# Fitting a helical minibinder to a bacterial monooxygenase

The site on this bacterial antibiotic biosynthesis monooxygenase posed a problem of mixed chemistry. A tryptophan and several aliphatic side chains lay across neighbouring helices and strands, bordered by charged and polar groups. A binder had to cover the nonpolar surface while leaving those groups with either water or a suitable partner.

Target sequence: MQALIVVATIVAKAGAEQQVEHALQKLIAPTRMEAGCIQYVLHRDLDQPGVFVFIETWQSRELHAQHMQSAHLAEYGRSVSGLVESWDVKLLNSLA

Starting binder, 64 residues: SDKLLDALYKRVFKYQEYFSGKKGVALLEYLEEKIKKMSEEDAEKFAKGFIAFMEEYYEKKKKQ

Here is the predicted structure of the unmutated complex.
């Protein structure tokens, strides 16, 4: 079974960039403790201060699905209500 | 309540591959606004119905 690669992009609304960044940072420790989390790293776009990207590696799609139902992710979602412009999550198999 | 909203967030995130860009944000904002205008009893009924609908619809879609 090949590991799952996940790329999640979160775009904060103008003026909410630091609040969203702080909320995303709070996800890191609890997520890294989840079963199946191999890598979970938060990045900020070099040119757009409100664009954030998680690059993640999970043992399986099923374990990542459990993460998507986690209490800490739901709590994150509530904490940034009204502050996020958009999000997108790509679930990927590596081709090389 | 926070528990009800958490349950709704969990379900939207569970099926997040069917929502991209602004769609997921719009759905969550709509759900929050709707629940805030309801009594606790009505909000619970609404949230349970919505969750059941999502599970039936998207689980069926996964098998196709």
């Amino acid at each position: 079974m090949q590991a799952l690669i996940v790329v999640a992009t979160i775009v904060a609304k103008a003026g909410a960039e630091q609040q969203v960044e702080h909320a995303l940072q709070k996800l890191i420790a609890p997520t890294r403790m989840e079963a199946g989390c191999i890598q979970y790293v938060l990045h900020r776009d070099l040119d757009q201060p409100g664009v954030f990207v998680f690059i993640e590696t999970w043992q399986s799609r099923e374990l990542h699905a459990q993460h998507m139902q986690s209490a800490h992710l739901a709590e994150y979602g509530r904490s940034v209500s009204g502050l996020v412009e958009s999000w997108d999550v790509k679930l990927l198999n590596s081709l090389a | 309540s926070d528990k009800l909203l958490d349950a709704l967030y969990k379900r939207v995130f569970k099926y997040q591959e069917y929502f991209s860009g602004k769609k997921g944000v719009a759905l969550l904002e709509y759900l929050e606004e709707k629940i805030k205008k309801m009594s606790e009893e009505d909000a619970e009924k609404f949230a349970k119905g919505f969750i059941a609908f999502m599970e039936e619809y998207y689980e069926k879609k996964k098998k196709q």

All structures and binding effects described here came from computation rather than experiment.

Initially, helix 1 of the binder lay against the target's helical surface, while the following loop and helix 2 met the strand around target W87. Each trial mutated the incumbent, the best design so far, and mutations were carried forward only when they improved on it.

## Trial 1: F13->V/E29->D

The F13->V/E29->D variant was expected to be a much weaker binder, and it could not be placed reliably on the target. In helix 1, F13 had touched target M68, L73, G77 and W87, while E29 in helix 2 had formed a salt bridge with target K13. Both replacements were shorter. Losing a ring that spanned helix and strand seemed the likelier cause, although neither mutation was tested alone.

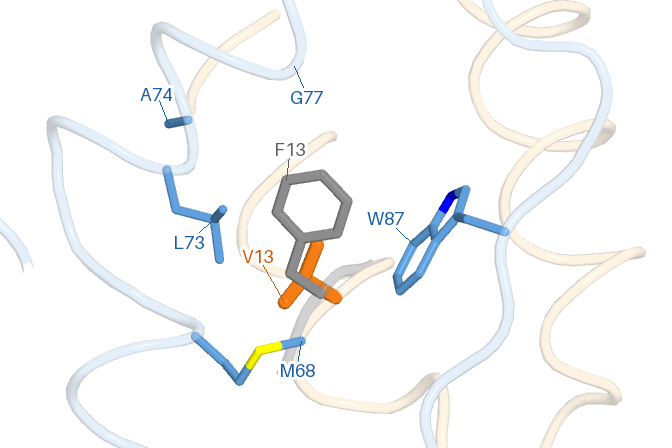
Binder F13->V, with the old side chain in gray, the new one in orange, and target M68, L73, A74, G77 and W87 in blue. Dashes in these pictures mark polar contacts in a single prediction; the discussion ignores those that don't recur across predictions.

## Trial 2: E17->I

The loop mutation E17->I was predicted to be tolerated, without benefit. It exchanged a salt bridge to target R61 for nonpolar contact with target L91, and binder F13 lost touch with target M68. These changes may have roughly cancelled, and the starting design remained the incumbent.

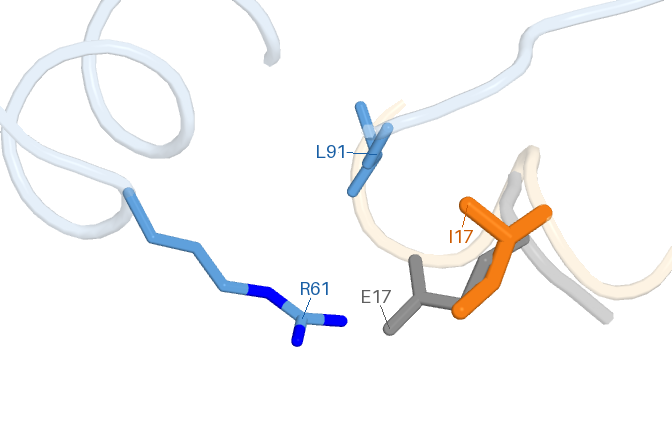
Binder E17->I with target R61 and L91.

## Trial 3: D6->Y/E32->H

Together, D6->Y/E32->H were expected to reduce affinity. D6 in helix 1 had rested against target A74 and R78, pairing with the arginine's charge, and E32 in helix 2 had hydrogen-bonded to target S81. No dependable model of the new complex emerged. A bulky tyrosine may have fitted poorly in the aspartate's place, but the histidine could also have contributed.

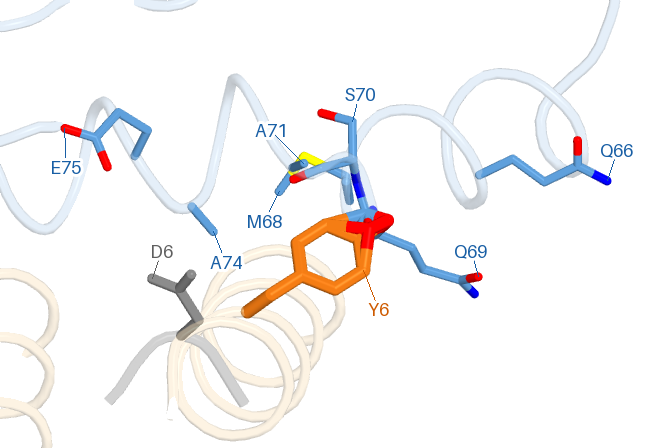
Binder D6->Y with target residues including Q69, A71, A74 and E75.

## Trial 4: Y9->S

Y9->S, in helix 1, was predicted to be severely damaging. The tyrosine had covered target A74, G77 and R78, whereas the serine variant had no trustworthy binding geometry. Alanine and glycine leave a shallow patch on a helix where a larger side chain can lie, and serine was probably too short to reach across it.

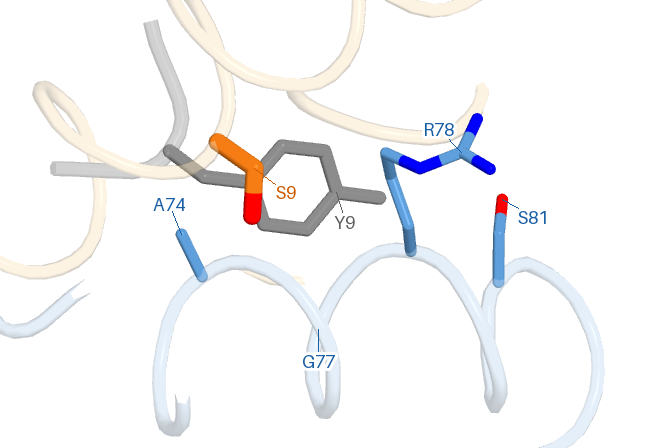
Binder Y9->S with target A74, G77, R78 and S81.

## Trial 5: K3->A/V25->K

The pair K3->A/V25->K was expected to hurt binding greatly, and it left the binder's placement uncertain. K3 in helix 1 had made no consistent contact, but V25 in helix 2 had sat against target S86 and W87. Putting a long, charged side chain against that strand was the more plausible cause, though the pairing prevented a firm assignment.

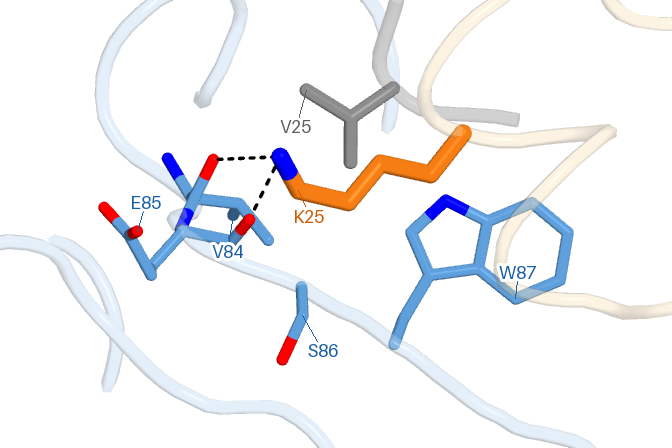
Binder V25->K with target V84, E85, S86 and W87.

## Trial 6: E29->R

Reversing a charge in helix 2 with E29->R was expected to leave affinity about the same. The salt bridge to target K13 gave way to two positive charges near each other. The bridge therefore appeared to contribute little, perhaps because water screened these flexible side chains.

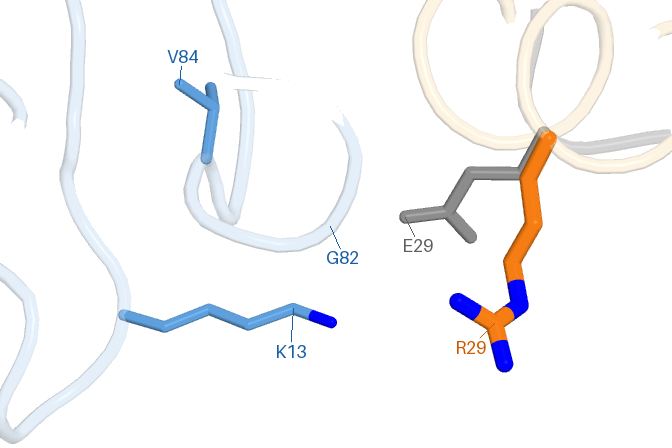
Binder E29->R with target K13, G82 and V84.

## Trial 7: Y9->Q/K10->L

In helix 1, Y9->Q/K10->L was predicted to be tolerated, with no net gain. Q9 retained the tyrosine's contact with target G77 and hydrogen-bonded to the backbone of R78, while L10 kept target A74 but lost Q69. Binder L5 left target R78, and the binder's loop gained contacts with target W87 and L91. These new interactions may have compensated for the missing ring, which was dispensable in this combination.

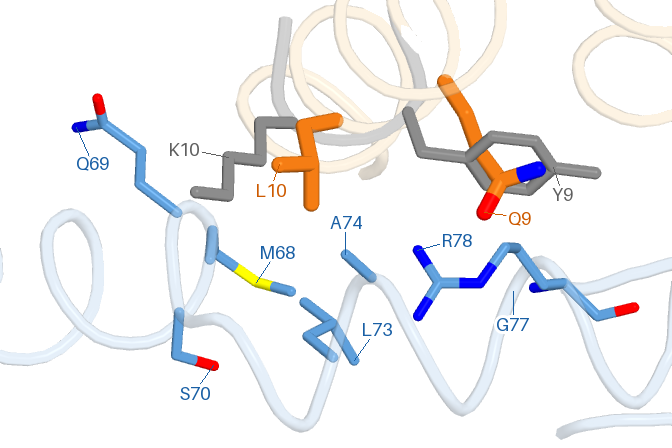
Binder Y9->Q/K10->L with target residues including Q69, A74, G77 and R78.

## Trial 8: E32->K

E32->K, in helix 2, was expected neither to help nor to hurt. Like glutamate, lysine hydrogen-bonded to target S81, and it also leaned against that residue. A serine hydroxyl can donate or accept a hydrogen bond, which may explain why either charge served. Elsewhere, binder S20 met target D88, and binder V12 lost target W87.

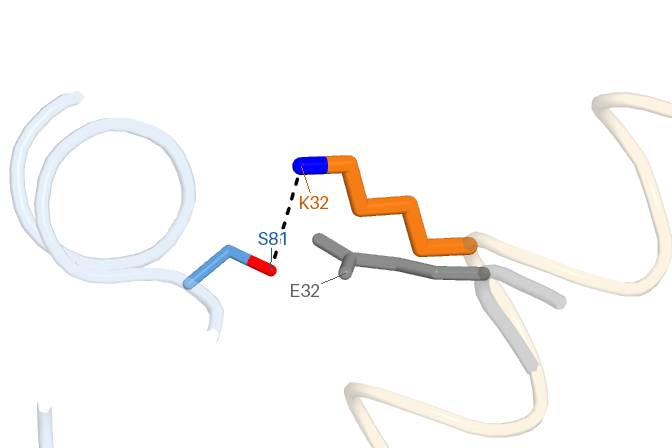
Binder E32->K with target S81.

## Trial 9: Q16->H

The loop mutation Q16->H was expected to enhance affinity greatly, and this variant became the incumbent. Glutamine had touched target M68 and V89; histidine kept both and added W87 and L91. Its flat, rigid ring probably filled the nonpolar space between helix and strand better than a flexible amide. Contacts around target W87 also shifted, with binder F19 arriving as V25 and L28 withdrew.

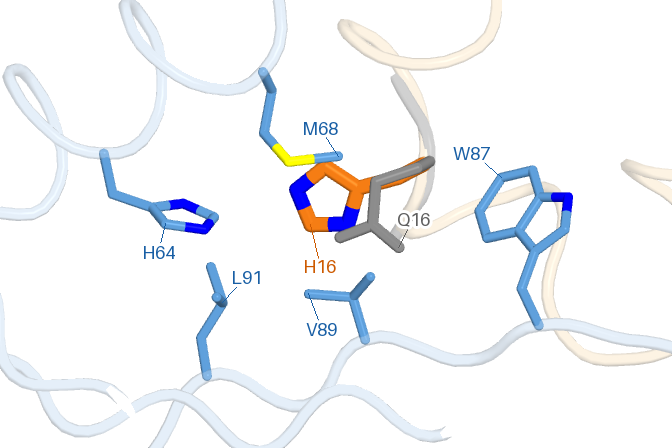
Binder Q16->H with target H64, M68, W87, V89 and L91.

## Trial 10: G24->V

With G24->V in helix 2, the design was expected to be a far weaker binder than the H16 incumbent. Glycine had only grazed target W87, and valine made fuller contact. Binder K10 and E17 also gained contacts, but H16 lost target L91, F19 lost target W87, and Y9 lost a hydrogen bond to the backbone of target G77. The added bulk apparently disturbed a better arrangement around it.

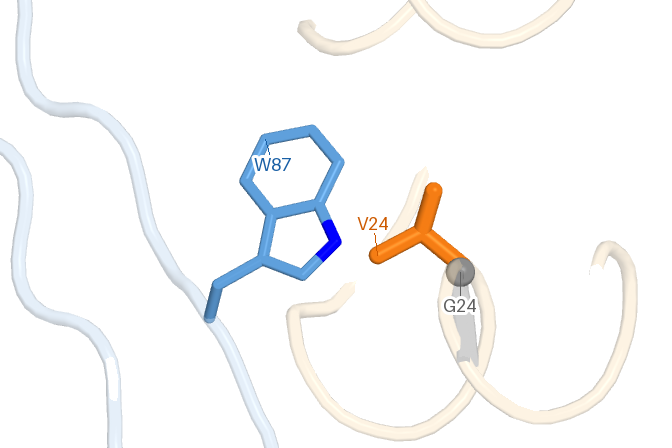
Binder G24->V with target W87.

## Trial 11: L5->H/Y9->W

The helix 1 mutations L5->H/Y9->W were predicted to be highly damaging. H5 preserved the leucine's contact with target R78. W9 kept target A74 and G77 and reached L73 and Y76, but gave up R78 and the hydrogen bond to G77. Binder F13 also lost target G77, suggesting that the larger ring displaced its neighbour, although a cost from H5 could not be excluded.

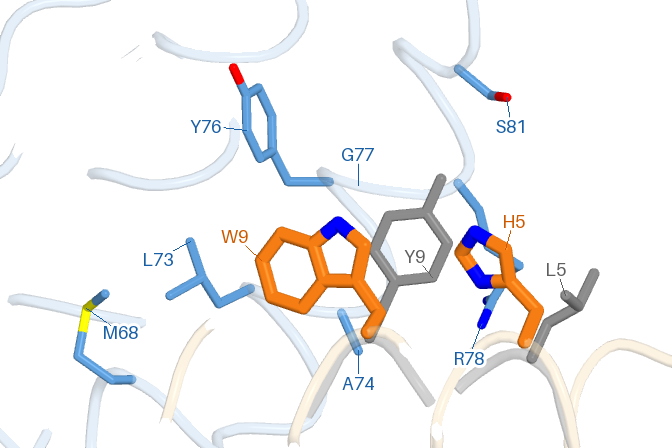
Binder L5->H/Y9->W with target residues including L73, A74, Y76, G77 and R78.

## Trial 12: D6->N/K62->R

D6->N/K62->R was predicted to be advantageous, and both mutations joined H16 in the incumbent. In helix 1, a hydrogen bond from N6 to target R78 replaced the aspartate's salt bridge and packing. Position 62, in helix 3, had no lasting target contact before or after.

Binder K10 gained target A71 and F13 gained target A74, while Y9 lost its hydrogen bond to target G77 and V25 lost target V84. Asparagine may have let helix 1 settle more favorably, but its effect was not separated from that of R62.

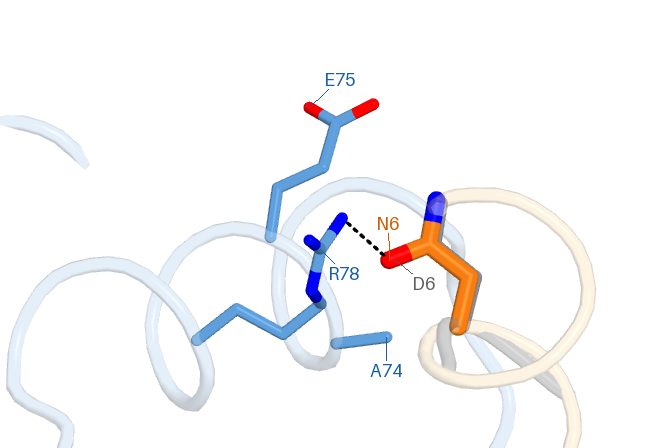
Binder D6->N with target A74, E75 and R78.

## Trial 13: Y9->V

Relative to the new incumbent, Y9->V was expected to reduce affinity. Valine still touched target A74 and G77 but fell short of R78. Along helix 1, binder K10, V12 and F13 lost contact with target A71, W87 and A74, respectively. A short, branched side chain seemed to replace only part of the tyrosine's surface, and valine's low helix propensity may have added to the cost.

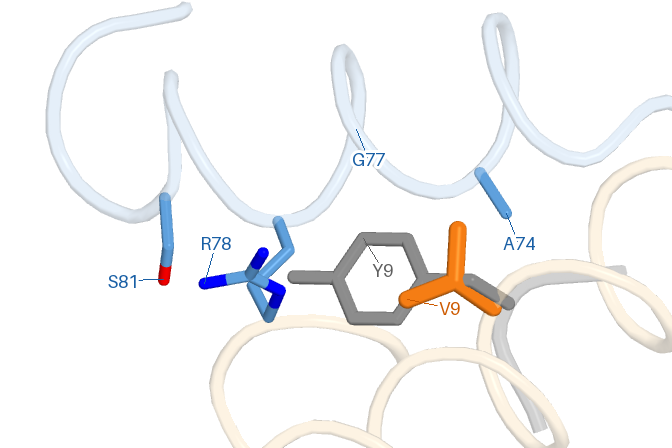
Binder Y9->V with target A74, G77, R78 and S81.

## Trial 14: M38->L

M38->L was predicted to be neutral and was not retained. This position lay in a binder loop, where neither methionine nor leucine steadily engaged the target. Exchanging similarly sized nonpolar residues there presumably left the binding surface undisturbed.

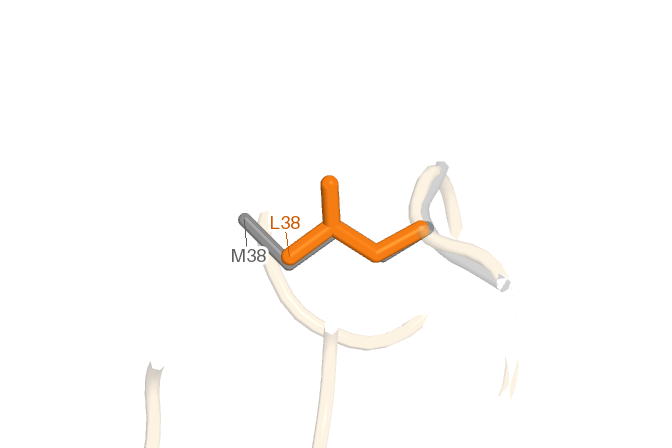
Binder M38->L, with no target residue near enough to be drawn.

## Trial 15: K10->W

K10->W, in helix 1, was expected to hurt binding severely. Lysine had lain against target Q69 and A71, whereas tryptophan touched only Q69; binder V25 meanwhile regained target V84. A broad, rigid ring may have suited this spot less well than a flexible chain, but the modest contact changes did not explain so large an effect.

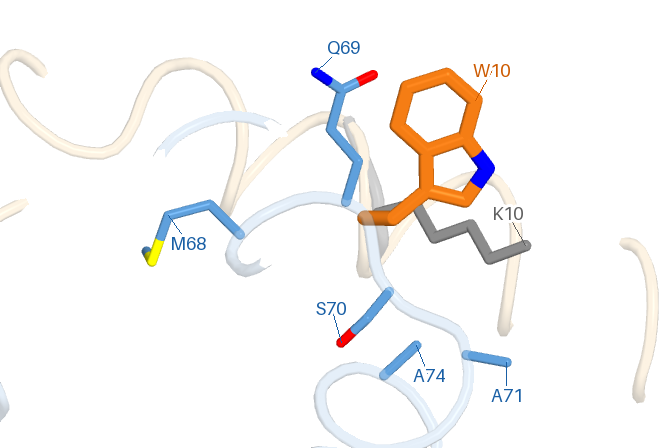
Binder K10->W with target M68, Q69, S70, A71 and A74.

## Trial 16: V25->F

The helix 2 variant V25->F was expected to be a weaker binder. Valine had touched target S86, while phenylalanine reached G77, V80, V84 and W87 instead. Binder E29 gained contact with target G82, including a hydrogen bond to its backbone, but binder K22 lost its packing against target E85. The ring may have won its broader contact by shifting helix 2 from a better position.

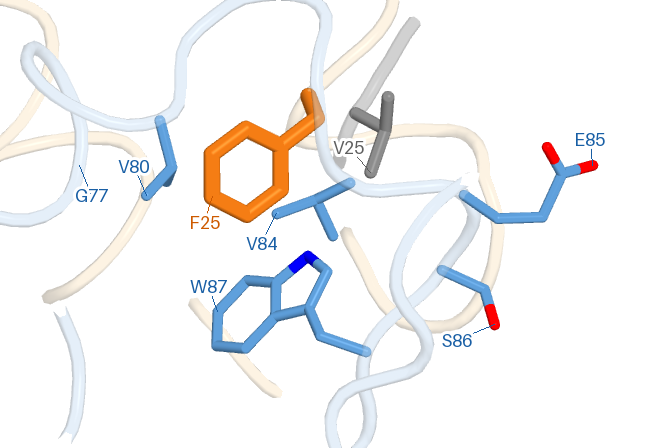
Binder V25->F with target G77, V80, V84, E85, S86 and W87.

## Trial 17: K10->Q/H16->Q

K10->Q/H16->Q was expected to reduce affinity sharply. In helix 1, Q10 traded the lysine's packing against target Q69 and A71 for a hydrogen bond to the Q69 backbone and contact with A74. In the loop, Q16 kept target M68, W87 and V89 but lost L91. Trial 9 pointed to removal of the histidine as the likely main cause, though Q10 may have shared in it.

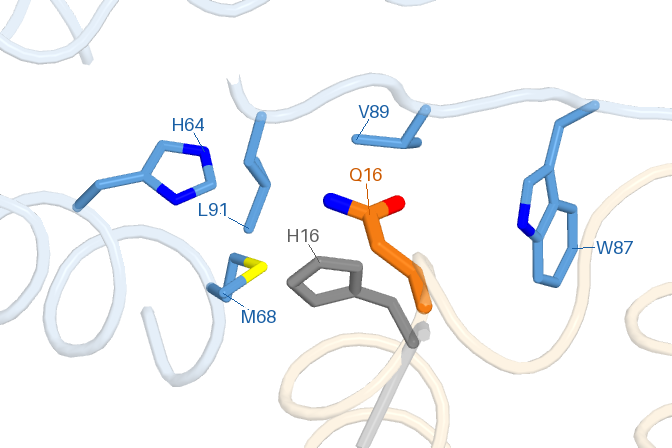
Binder H16->Q with target H64, M68, W87, V89 and L91.

## The resulting design and the target's preferences

The best design was the incumbent from trial 12, carrying D6->N/Q16->H/K62->R. It was expected to be a much stronger binder than the starting design, and its interface was modelled with confidence.

Final binder: SDKLLNALYKRVFKYHEYFSGKKGVALLEYLEEKIKKMSEEDAEKFAKGFIAFMEEYYEKKRKQ

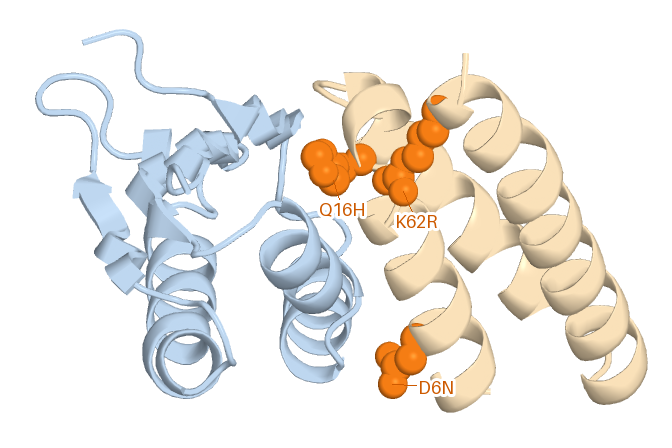
The final complex, with the target in pale blue, the binder in pale orange and the side chains that differ from the start as orange spheres.

Above all, the predictions favored histidine at binder position 16, its ring against target M68, W87, V89 and L91. Nearby, the large nonpolar F13 spanned helix and strand, and the backbone of binder G21 hydrogen-bonded to that of target W87. Position 9 appeared to need a side chain that reached target R78, as tyrosine did and as glutamine did alongside L10. Lysine suited position 10, and neutral asparagine was favored at position 6 when paired with R62.

Facing the target strand, the predictions favored keeping glycine at binder position 24 and a compact valine at 25. Charge mattered little at binder positions 17, 29 and 32. The changes to avoid were short side chains at 9, tryptophan at 10 and extra bulk at 24 or 25. On the less direct evidence of paired mutations, valine at 13, tyrosine at 6, tryptophan at 9 and lysine at 25 were also disfavored.